# Reading a minibinder's interface with UPF0301 protein RER_60040

We start with an 80-residue helical minibinder that lays its first helix across the strands and loops of its target, the UPF0301 protein RER_60040 from Rhodococcus erythropolis.

Here is the target: MAHAEEPEDRMAWIEPEVRPGSLLVSSTDLTEPAFRRTVIYMIEHNDAGSLGVIVNRPSETAVQNVLPQWSPLTAHPSALYIGGPVKRDSALCLGIARNGARIDGVAGLRRVDGKVVMVDLDSDPEVIAPLVEGIRIFAGYSGWTLGQLDSELEREDWMVISSLPSDVLTPPRVDVWARVLRRQPLPVAMLASHPIEVERN

And here is the starting design: PPSPGTEEDDLQADALFLFTKLYIYLGDEFDKANGKMISEVFEKIKELIRKYSFEELKKRFKELIEIIKKYIEKLLKAAQ

A model of the two together, with the target as the first chain:
């Protein structure tokens, strides 16, 4: 039987709680186009709600065309990513701190988890550049009101998985959804073979 | 997350965006706050959006930082 059993089973297997730095990896059953085969990096999870950005949805918009002062710091591809359907006219920025960089107390920079930082795009790129290996800029975000994400997790819309810094600055042409799943134990790793095809005709 | 559909959904989305940006500067204060205080800060941000608009608060973000800093400091002091 592959279902969660009585309290003993729940105590023996502890599901990761969502926290800043968690990945939400869409279930194969989640077919809504905005979220099918997505990986969301969680930035915030508290009593104000939950906020994350889709890390595997690049757009056709070059960062140089909209935020040229930040373009030199961006990881390849230097494109805006679609962070989610909400507030598409607003942007959030994540970066990876350089090893040994002192980021505490730097205006416009705040640690999310490990080496991952948030960068205020209204701050000075010259101050930020020596402190980060690269950044990625997200138009819009994925947001939940208090309790909404819990309900989606109960419905098994998402798998909660620990992130690596490379998940935020994904290389071009990498199937991030499959890659994240492939590093999990079986049987979860087998889901990585689920087809990329968006629609069946 | 659902599609935007109501005025409250839009207000909620605007407030969450501003809260997340405020965390960059006020994270230390927010980290000292309990869940009730975080909820009160969030409601204060929604109040300010209703009064001044989301776009104006984005434009005057440094002023928003100071307003929310004073507000959370007041909440933290009252809880002593």
């Amino acid at each position: 039987m592959a279902h969660a059993e009585e309290p003993e089973d729940r105590m023996a297997w502890i599901e990761p709680e969502v926290r800043p730095g968690s990945l939400l990896v869409s279930s194969t059953d989640l077919t809504e186009p905005a979220f099918r085969r997505t990986v969301i990096y969680m930035i915030e999870h508290n009593d104000a709600g939950s906020l994350g950005v889709i890390v595997n949805r690049p757009s056709e918009t070059a960062v140089q065309n909209v935020l040229p002062q930040w373009s030199p710091l961006t990881a390849h591809p230097s494109a805006l990513y679609i962070g989610g359907p909400v507030k598409r006219d607003s942007a959030l920025c994540l970066g990876i701190a350089r090893n040994g960089a002192r980021i505490d107390g730097v205006a416009g920079l705040r640690r999310v988890d490990g080496k991952v930082v948030m960068v205020d795009l209204d701050s000075d790129p010259e101050v930020i550049a020596p402190l980060v290996e690269g950044i990625r800029i997200f138009a819009g975000y994925s947001g939940w009101t208090l309790g909404q994400l819990d309900s989606e997790l109960e419905r098994e819309d998402w798998m909660v998985i620990s992130s690596l810094p490379s998940d935020v600055l994904t290389p071009p042409r990498v199937d991030v959804w499959a890659r994240v799943l492939r590093r999990q134990p079986l049987p979860v790793a087998m889901l990585a073979s689920h087809p990329i095809e968006v629609e069946r005709n | 997350p659902p599609s935007p559909g109501t005025e409250e959904d839009d207000l909620q989305a605007d407030a969450l965006f501003l809260f997340t940006k405020l965390y960059i500067y006020l994270g230390d204060e927010f980290d000292k706050a309990n869940g009730k205080m975080i909820s009160e800060v969030f409601e204060k941000i929604k109040e300010l959006i209703r009064k001044y608009s989301f776009e104006e608060l984005k434009k005057r973000f440094k002023e928003l930082i100071e307003i929310i800093k004073k507000y959370i400091e007041k909440l933290l002091k009252a809880a002593q």

Every structure and binding outcome we discuss is computed, with no experiment behind it.

Along that helix, the binder's Leu16, Phe17, Thr20 and Ile24 cover a largely hydrophobic surface that includes target Leu51, Leu92, Met118 and Tyr141. Salt bridges ring this patch, joining binder Asp14 to target Lys87, binder Lys21 to target Asp120 and Asp122, and binder Asp28 and Asp31 to target Arg110. The binder's N-terminal tail reaches target Phe35 and Trp144, while its third helix rests by target Asp47 and Ala48.

All edits are to the binder. Each candidate is built on, and compared with, the best design so far, which we call the reference.

## The main helix and the tail

Our first candidate combines Leu16 to Ile with Asp28 to Glu. Leu16 lies against target Leu51, and Asp28, in the second helix, pairs with target Arg110. This variant's predicted affinity falls sharply, so the start remains the reference.

Ile16 touches target Gly49, Ser50 and Leu51, but Glu28 has no lasting partner, and binder Thr20 loses its hydrogen bond to target Glu44. Isoleucine branches close to the backbone and may seat the helix less well, though we cannot separate the two edits.

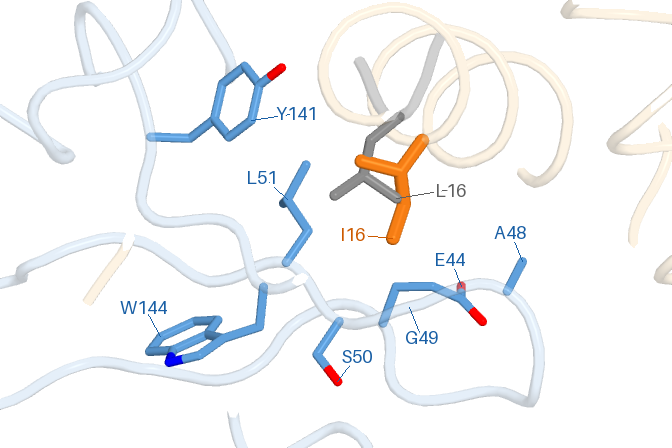
Leu16 to Ile, with the old side chain in gray, the new one in orange, and target residues including Gly49, Ser50 and Leu51 in blue. Here and below, any dashes link polar atoms that lie close in one sampled model; the description keeps to bonds found in a majority of the models.

Next comes Pro2 to Ile, in the tail, where the proline touches target Gln148. The predicted direction for binding is upward, and this becomes the reference.

Ile2 lies along target Gly143, Trp144 and Thr145 and makes a backbone-to-backbone hydrogen bond with Gly143. Unlike proline, isoleucine has an amide hydrogen to donate, which may help fasten the tail.

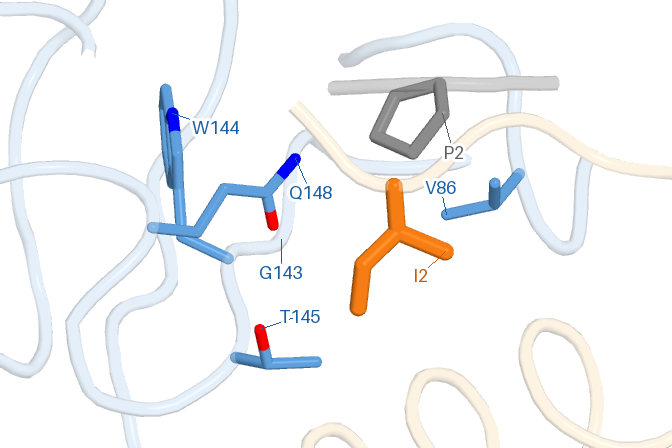
Pro2 to Ile, beside target Gly143, Trp144, Thr145 and Gln148.

Now we take Phe17 to Met, Phe19 to Gln and Gly35 to Lys. In the main helix, Phe17 meets target Ser90, Leu92 and Tyr141, and Phe19 meets target Glu44 and Ala48. Gly35, in the third helix, grazes target Asp47. What these edits do to modelled binding is leave it about as it is, and the reference stands.

Met17 keeps target Leu92 and Tyr141, Gln19 hydrogen-bonds to target Glu44, and Lys35 leans on target Asp47. The new contacts may offset the lost aromatic surface.

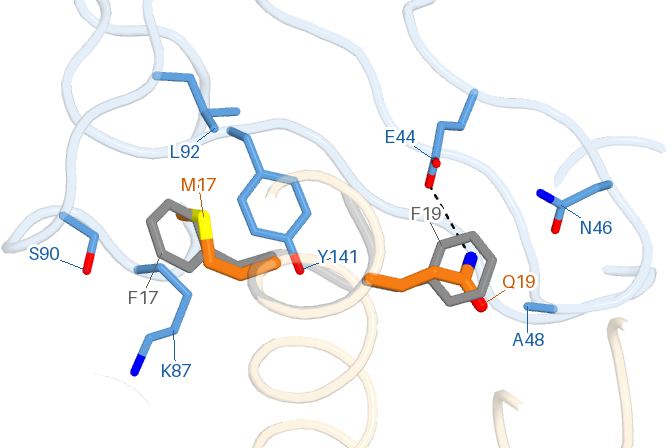
Phe17 to Met and Phe19 to Gln, among target Glu44, Ala48, Leu92 and Tyr141.

## The central patch and its charged rim

This candidate pairs Ser3 to Arg with Tyr23 to His. Ser3, in the tail, only brushes target Val86, while Tyr23, in the main helix, rests on target Arg110 and bonds to it through the backbone. After these edits, the binder shows a predicted gain in affinity, and both go into the reference.

Arg3 forms a salt bridge with target Glu32 and touches target Phe35. His23 hydrogen-bonds to target Glu44 and Arg110. Either edit could supply the gain through better polar pairing, which comes even though binder Asp28 loses its salt bridge.

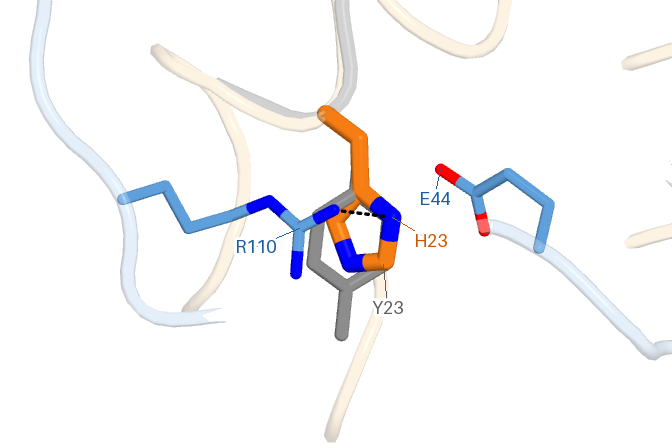
Tyr23 to His, with target Glu44 and Arg110.

Consider Thr20 to Tyr together with Gly35 to Lys. Thr20 sits against target Glu44 and Leu51, and Gly35 is just within reach of target Asp47. Introducing the pair keeps computed affinity about level, so neither is adopted.

Tyr20 reaches target Ile43, Leu51, Leu92 and Met118 and hydrogen-bonds to the backbone of target Cys93 and Val119, while Lys35 again meets target Asp47. There seems to be room for a ring, and the contacts do not explain why it brings no gain.

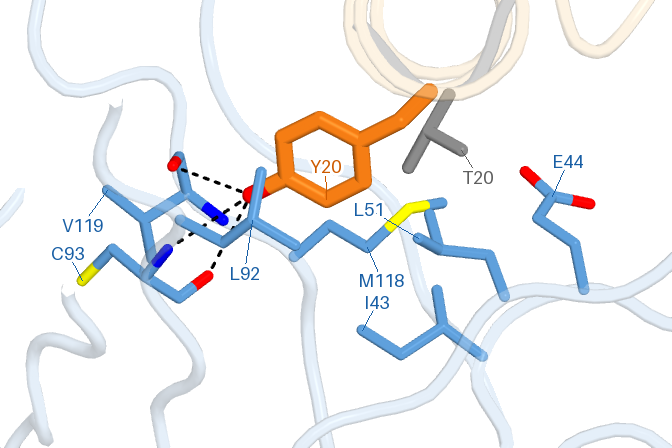
Thr20 to Tyr, among target Ile43, Leu51, Leu92, Cys93, Met118 and Val119.

At the end of the main helix we try Tyr25 to Ser. The tyrosine covers target Ala107, Gly108 and Asp120 and hydrogen-bonds to that aspartate. The variant's predicted affinity is roughly maintained, and we keep the reference.

Ser25 makes no lasting contact, and binder Lys21 loses its bridge to target Asp120. We might infer that this edge contributes little, or that small shifts elsewhere compensate.

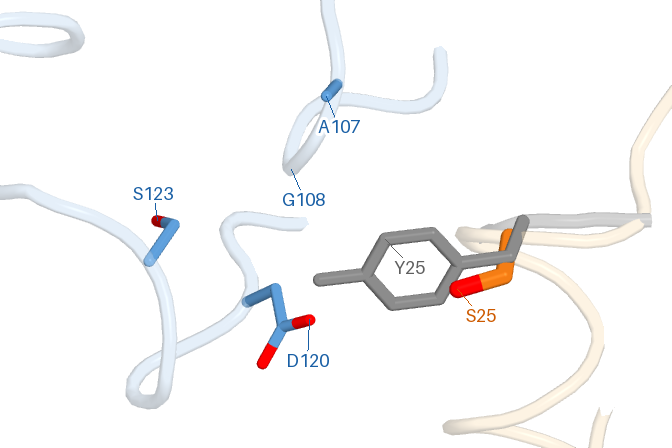
Tyr25 to Ser, near target Ala107, Gly108 and Asp120.

Next door, the edit is Ile24 to Val. The isoleucine touches target Gly108, Leu109, Arg110, Met118 and Asp120. Predicted binding moves in neither direction, so Ile24 stays.

Valine holds all those partners except Asp120, suggesting that a slightly smaller hydrophobic side chain is enough.

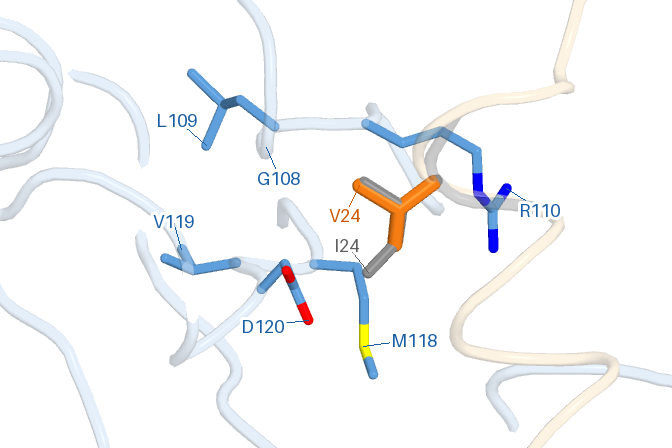
Ile24 to Val, against target Gly108, Leu109, Arg110 and Met118.

Now we combine Gly27 to Val, Ser39 to Gly and Ser53 to Gly. Gly27, in the second helix, skims target Arg110, and Ser39, in the third, skims target Asp47. Ser53 lies in a loop with no regular target partner. What the trio does to predicted binding is strengthen it slightly, and all three edits enter the reference.

Val27 now rests against target Arg110, while neither new glycine gains a contact. Valine covering the arginine's hydrocarbon stretch is a plausible reason, but no candidate tests it alone.

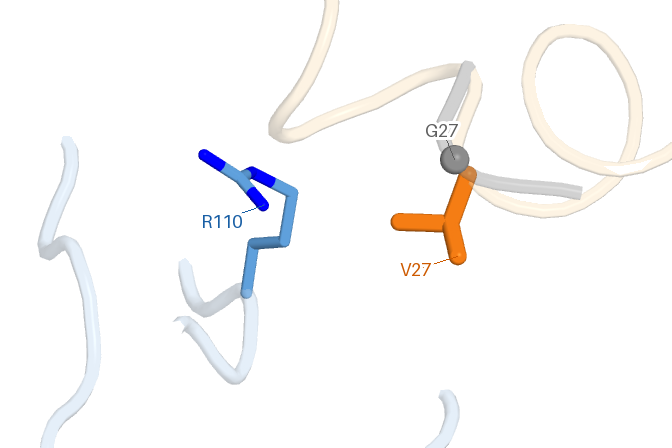
Gly27 to Val, beside target Arg110.

## The outer surface and the helix face

Ala78 to Glu changes a position in the binder's fifth helix that has no stable contact with the target. After this edit, the binder shows expected affinity on a par with the reference, which we retain.

Glu78 finds no partner either, so the added charge is probably too remote to matter.

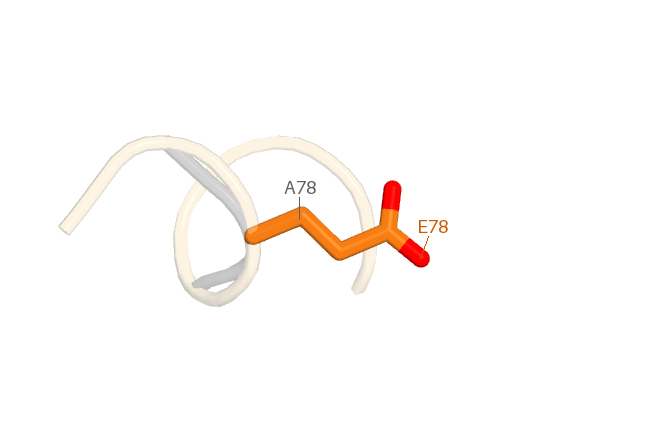
Ala78 to Glu, with no target residue close enough to be drawn.

Back on the main helix, we try Asp14 to Glu, Thr20 to His and Tyr25 to Asn. Asp14 pairs with target Lys87. Thr20 now hydrogen-bonds to target Glu44 and touches target Leu51 and Leu92, and Tyr25 still covers target Ala107, Gly108 and Asp120. Introducing these edits holds predicted affinity about steady, and the reference is unchanged.

Glu14 gives up the salt bridge, His20 lies against target Leu51, Leu92 and Met118, and Asn25 keeps a hydrogen bond to target Asp120. Binder Gln12 gains hydrogen bonds to the target backbone, which may balance the losses.

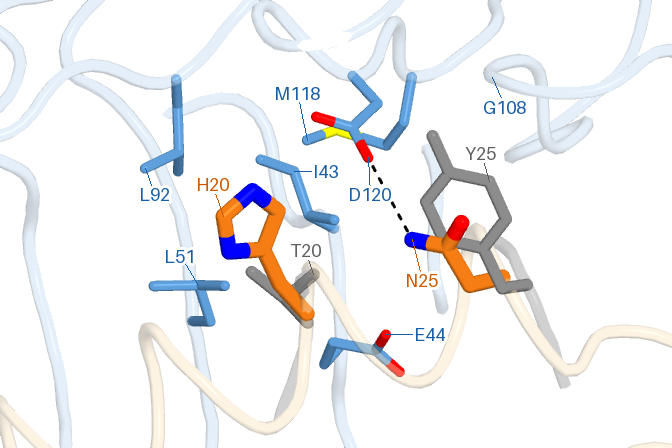
Thr20 to His and Tyr25 to Asn, with target Leu51, Leu92, Met118 and Asp120.

## Around target Trp144 and Ala48

At the tip of the tail we have Pro1 to Gly. The proline nestles against target Phe35, Trp144 and Trp158, and its backbone bonds to target Gln148. This variant's computed affinity is essentially maintained, and Pro1 stays.

Gly1 loses the aromatic contacts, but its backbone hydrogen-bonds to target Gln148 and Glu152, perhaps an even trade.

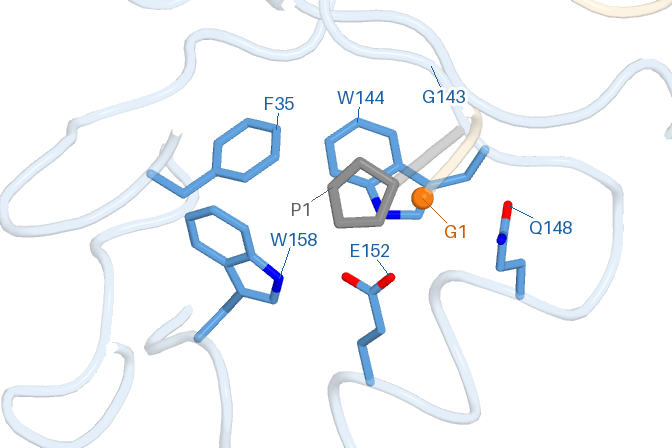
Pro1 to Gly, near target Phe35, Trp144, Gln148, Glu152 and Trp158.

The next candidate joins Leu16 to Gln with Gly39 to Lys. In this reference Leu16 touches target Ala48 and Tyr141, and Gly39 hardly reaches target Asp47. For binding, the prediction points neither up nor down, so we carry neither edit forward.

Gln16 keeps target Tyr141 and hydrogen-bonds to the backbone of target Ser50 and Trp144, while Lys39 remains marginal. A polar side chain seems acceptable at binder position 16 when it finds partners. Like leucine, glutamine also lacks isoleucine's branch next to the backbone.

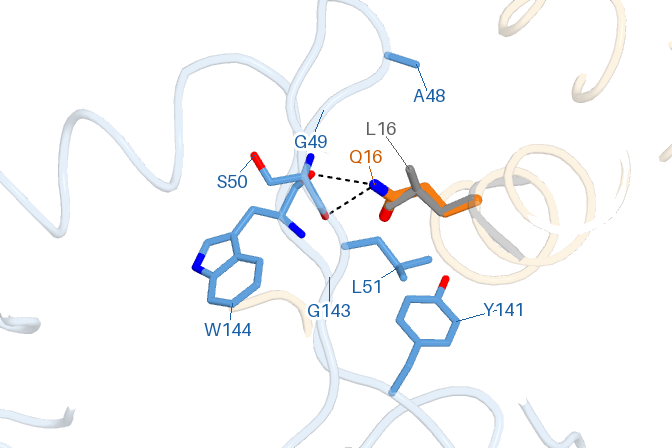
Leu16 to Gln, among target Ala48, Ser50, Tyr141 and Trp144.

In the third helix, Phe42 to Asn replaces a ring that leans on target Ala48. What this does to modelled binding is leave it much the same, and the reference holds.

Asn42 still touches that alanine, so this small contact apparently needs no ring.

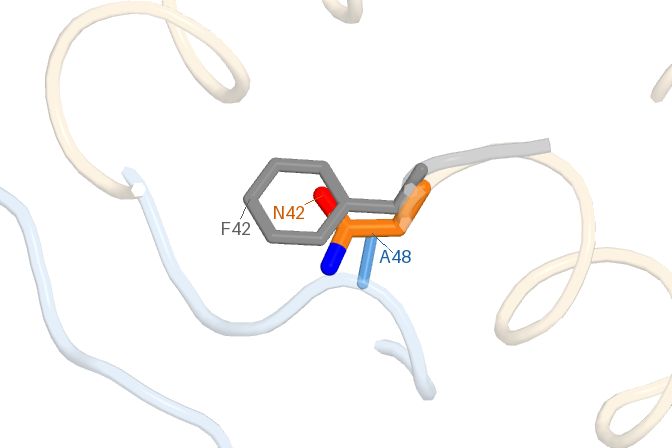
Phe42 to Asn, beside target Ala48.

Now take Pro1 to Ile with Gln12 to Asn. Pro1 sits on target Phe35, Trp144 and Trp158, and Gln12, in the main helix, touches target Thr145. After these edits, predicted affinity is about equal to that of the reference, which stays in place.

Ile1 meets target Phe35, Ser142 and Trp144, and Asn12 keeps target Thr145. Each probably does much the same job as its predecessor.

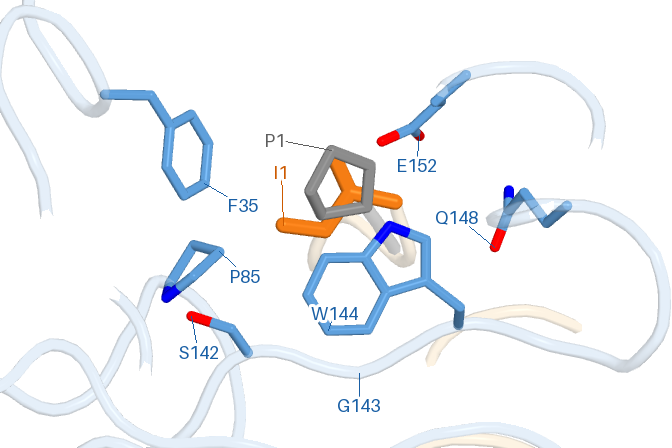
Pro1 to Ile, with target Phe35, Ser142 and Trp144.

## The interface as a whole

The best design in this ranked series carries Pro2 to Ile, Ser3 to Arg, Tyr23 to His, Gly27 to Val, Ser39 to Gly and Ser53 to Gly. Its predicted binding is far better than the start's, and its interface is modelled with confidence.

Its sequence is: PIRPGTEEDDLQADALFLFTKLHIYLVDEFDKANGKMIGEVFEKIKELIRKYGFEELKKRFKELIEIIKKYIEKLLKAAQ

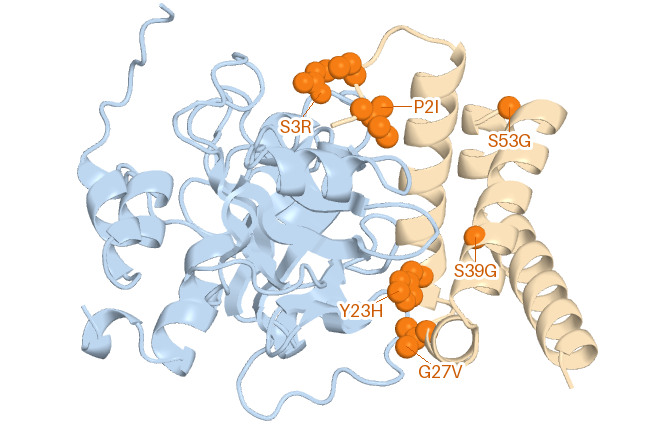
The whole final complex, with the target in pale blue, the binder in pale orange, and side chains that differ from the start as orange spheres.

So what does this target want? The predictions favor a tail that pairs its backbone with target Gly143, and isoleucine at binder position 2 is the only gain isolated by a single edit. They also favor the binder's Arg3 and His23 together, facing target Glu32 and Glu44. More tentatively, they favor binder Val27 against target Arg110.

In the middle, the favored design covers the target's hydrophobic patch with binder Leu16, Phe17, Thr20 and Ile24, flanked by salt bridges from Asp14 and Lys21. There is latitude here: position 24 accepts valine and, alongside other edits, 16 accepts glutamine, 17 methionine, and 20 tyrosine or histidine. Binder positions 1, 25, 42 and 78 tolerate the replacements tried.

The predictions argue against proline at binder position 2 and, most strongly, against combining Ile16 with Glu28. They also caution us against judging an edit by its added contacts, since a side chain can touch more of the target and leave predicted binding where it is.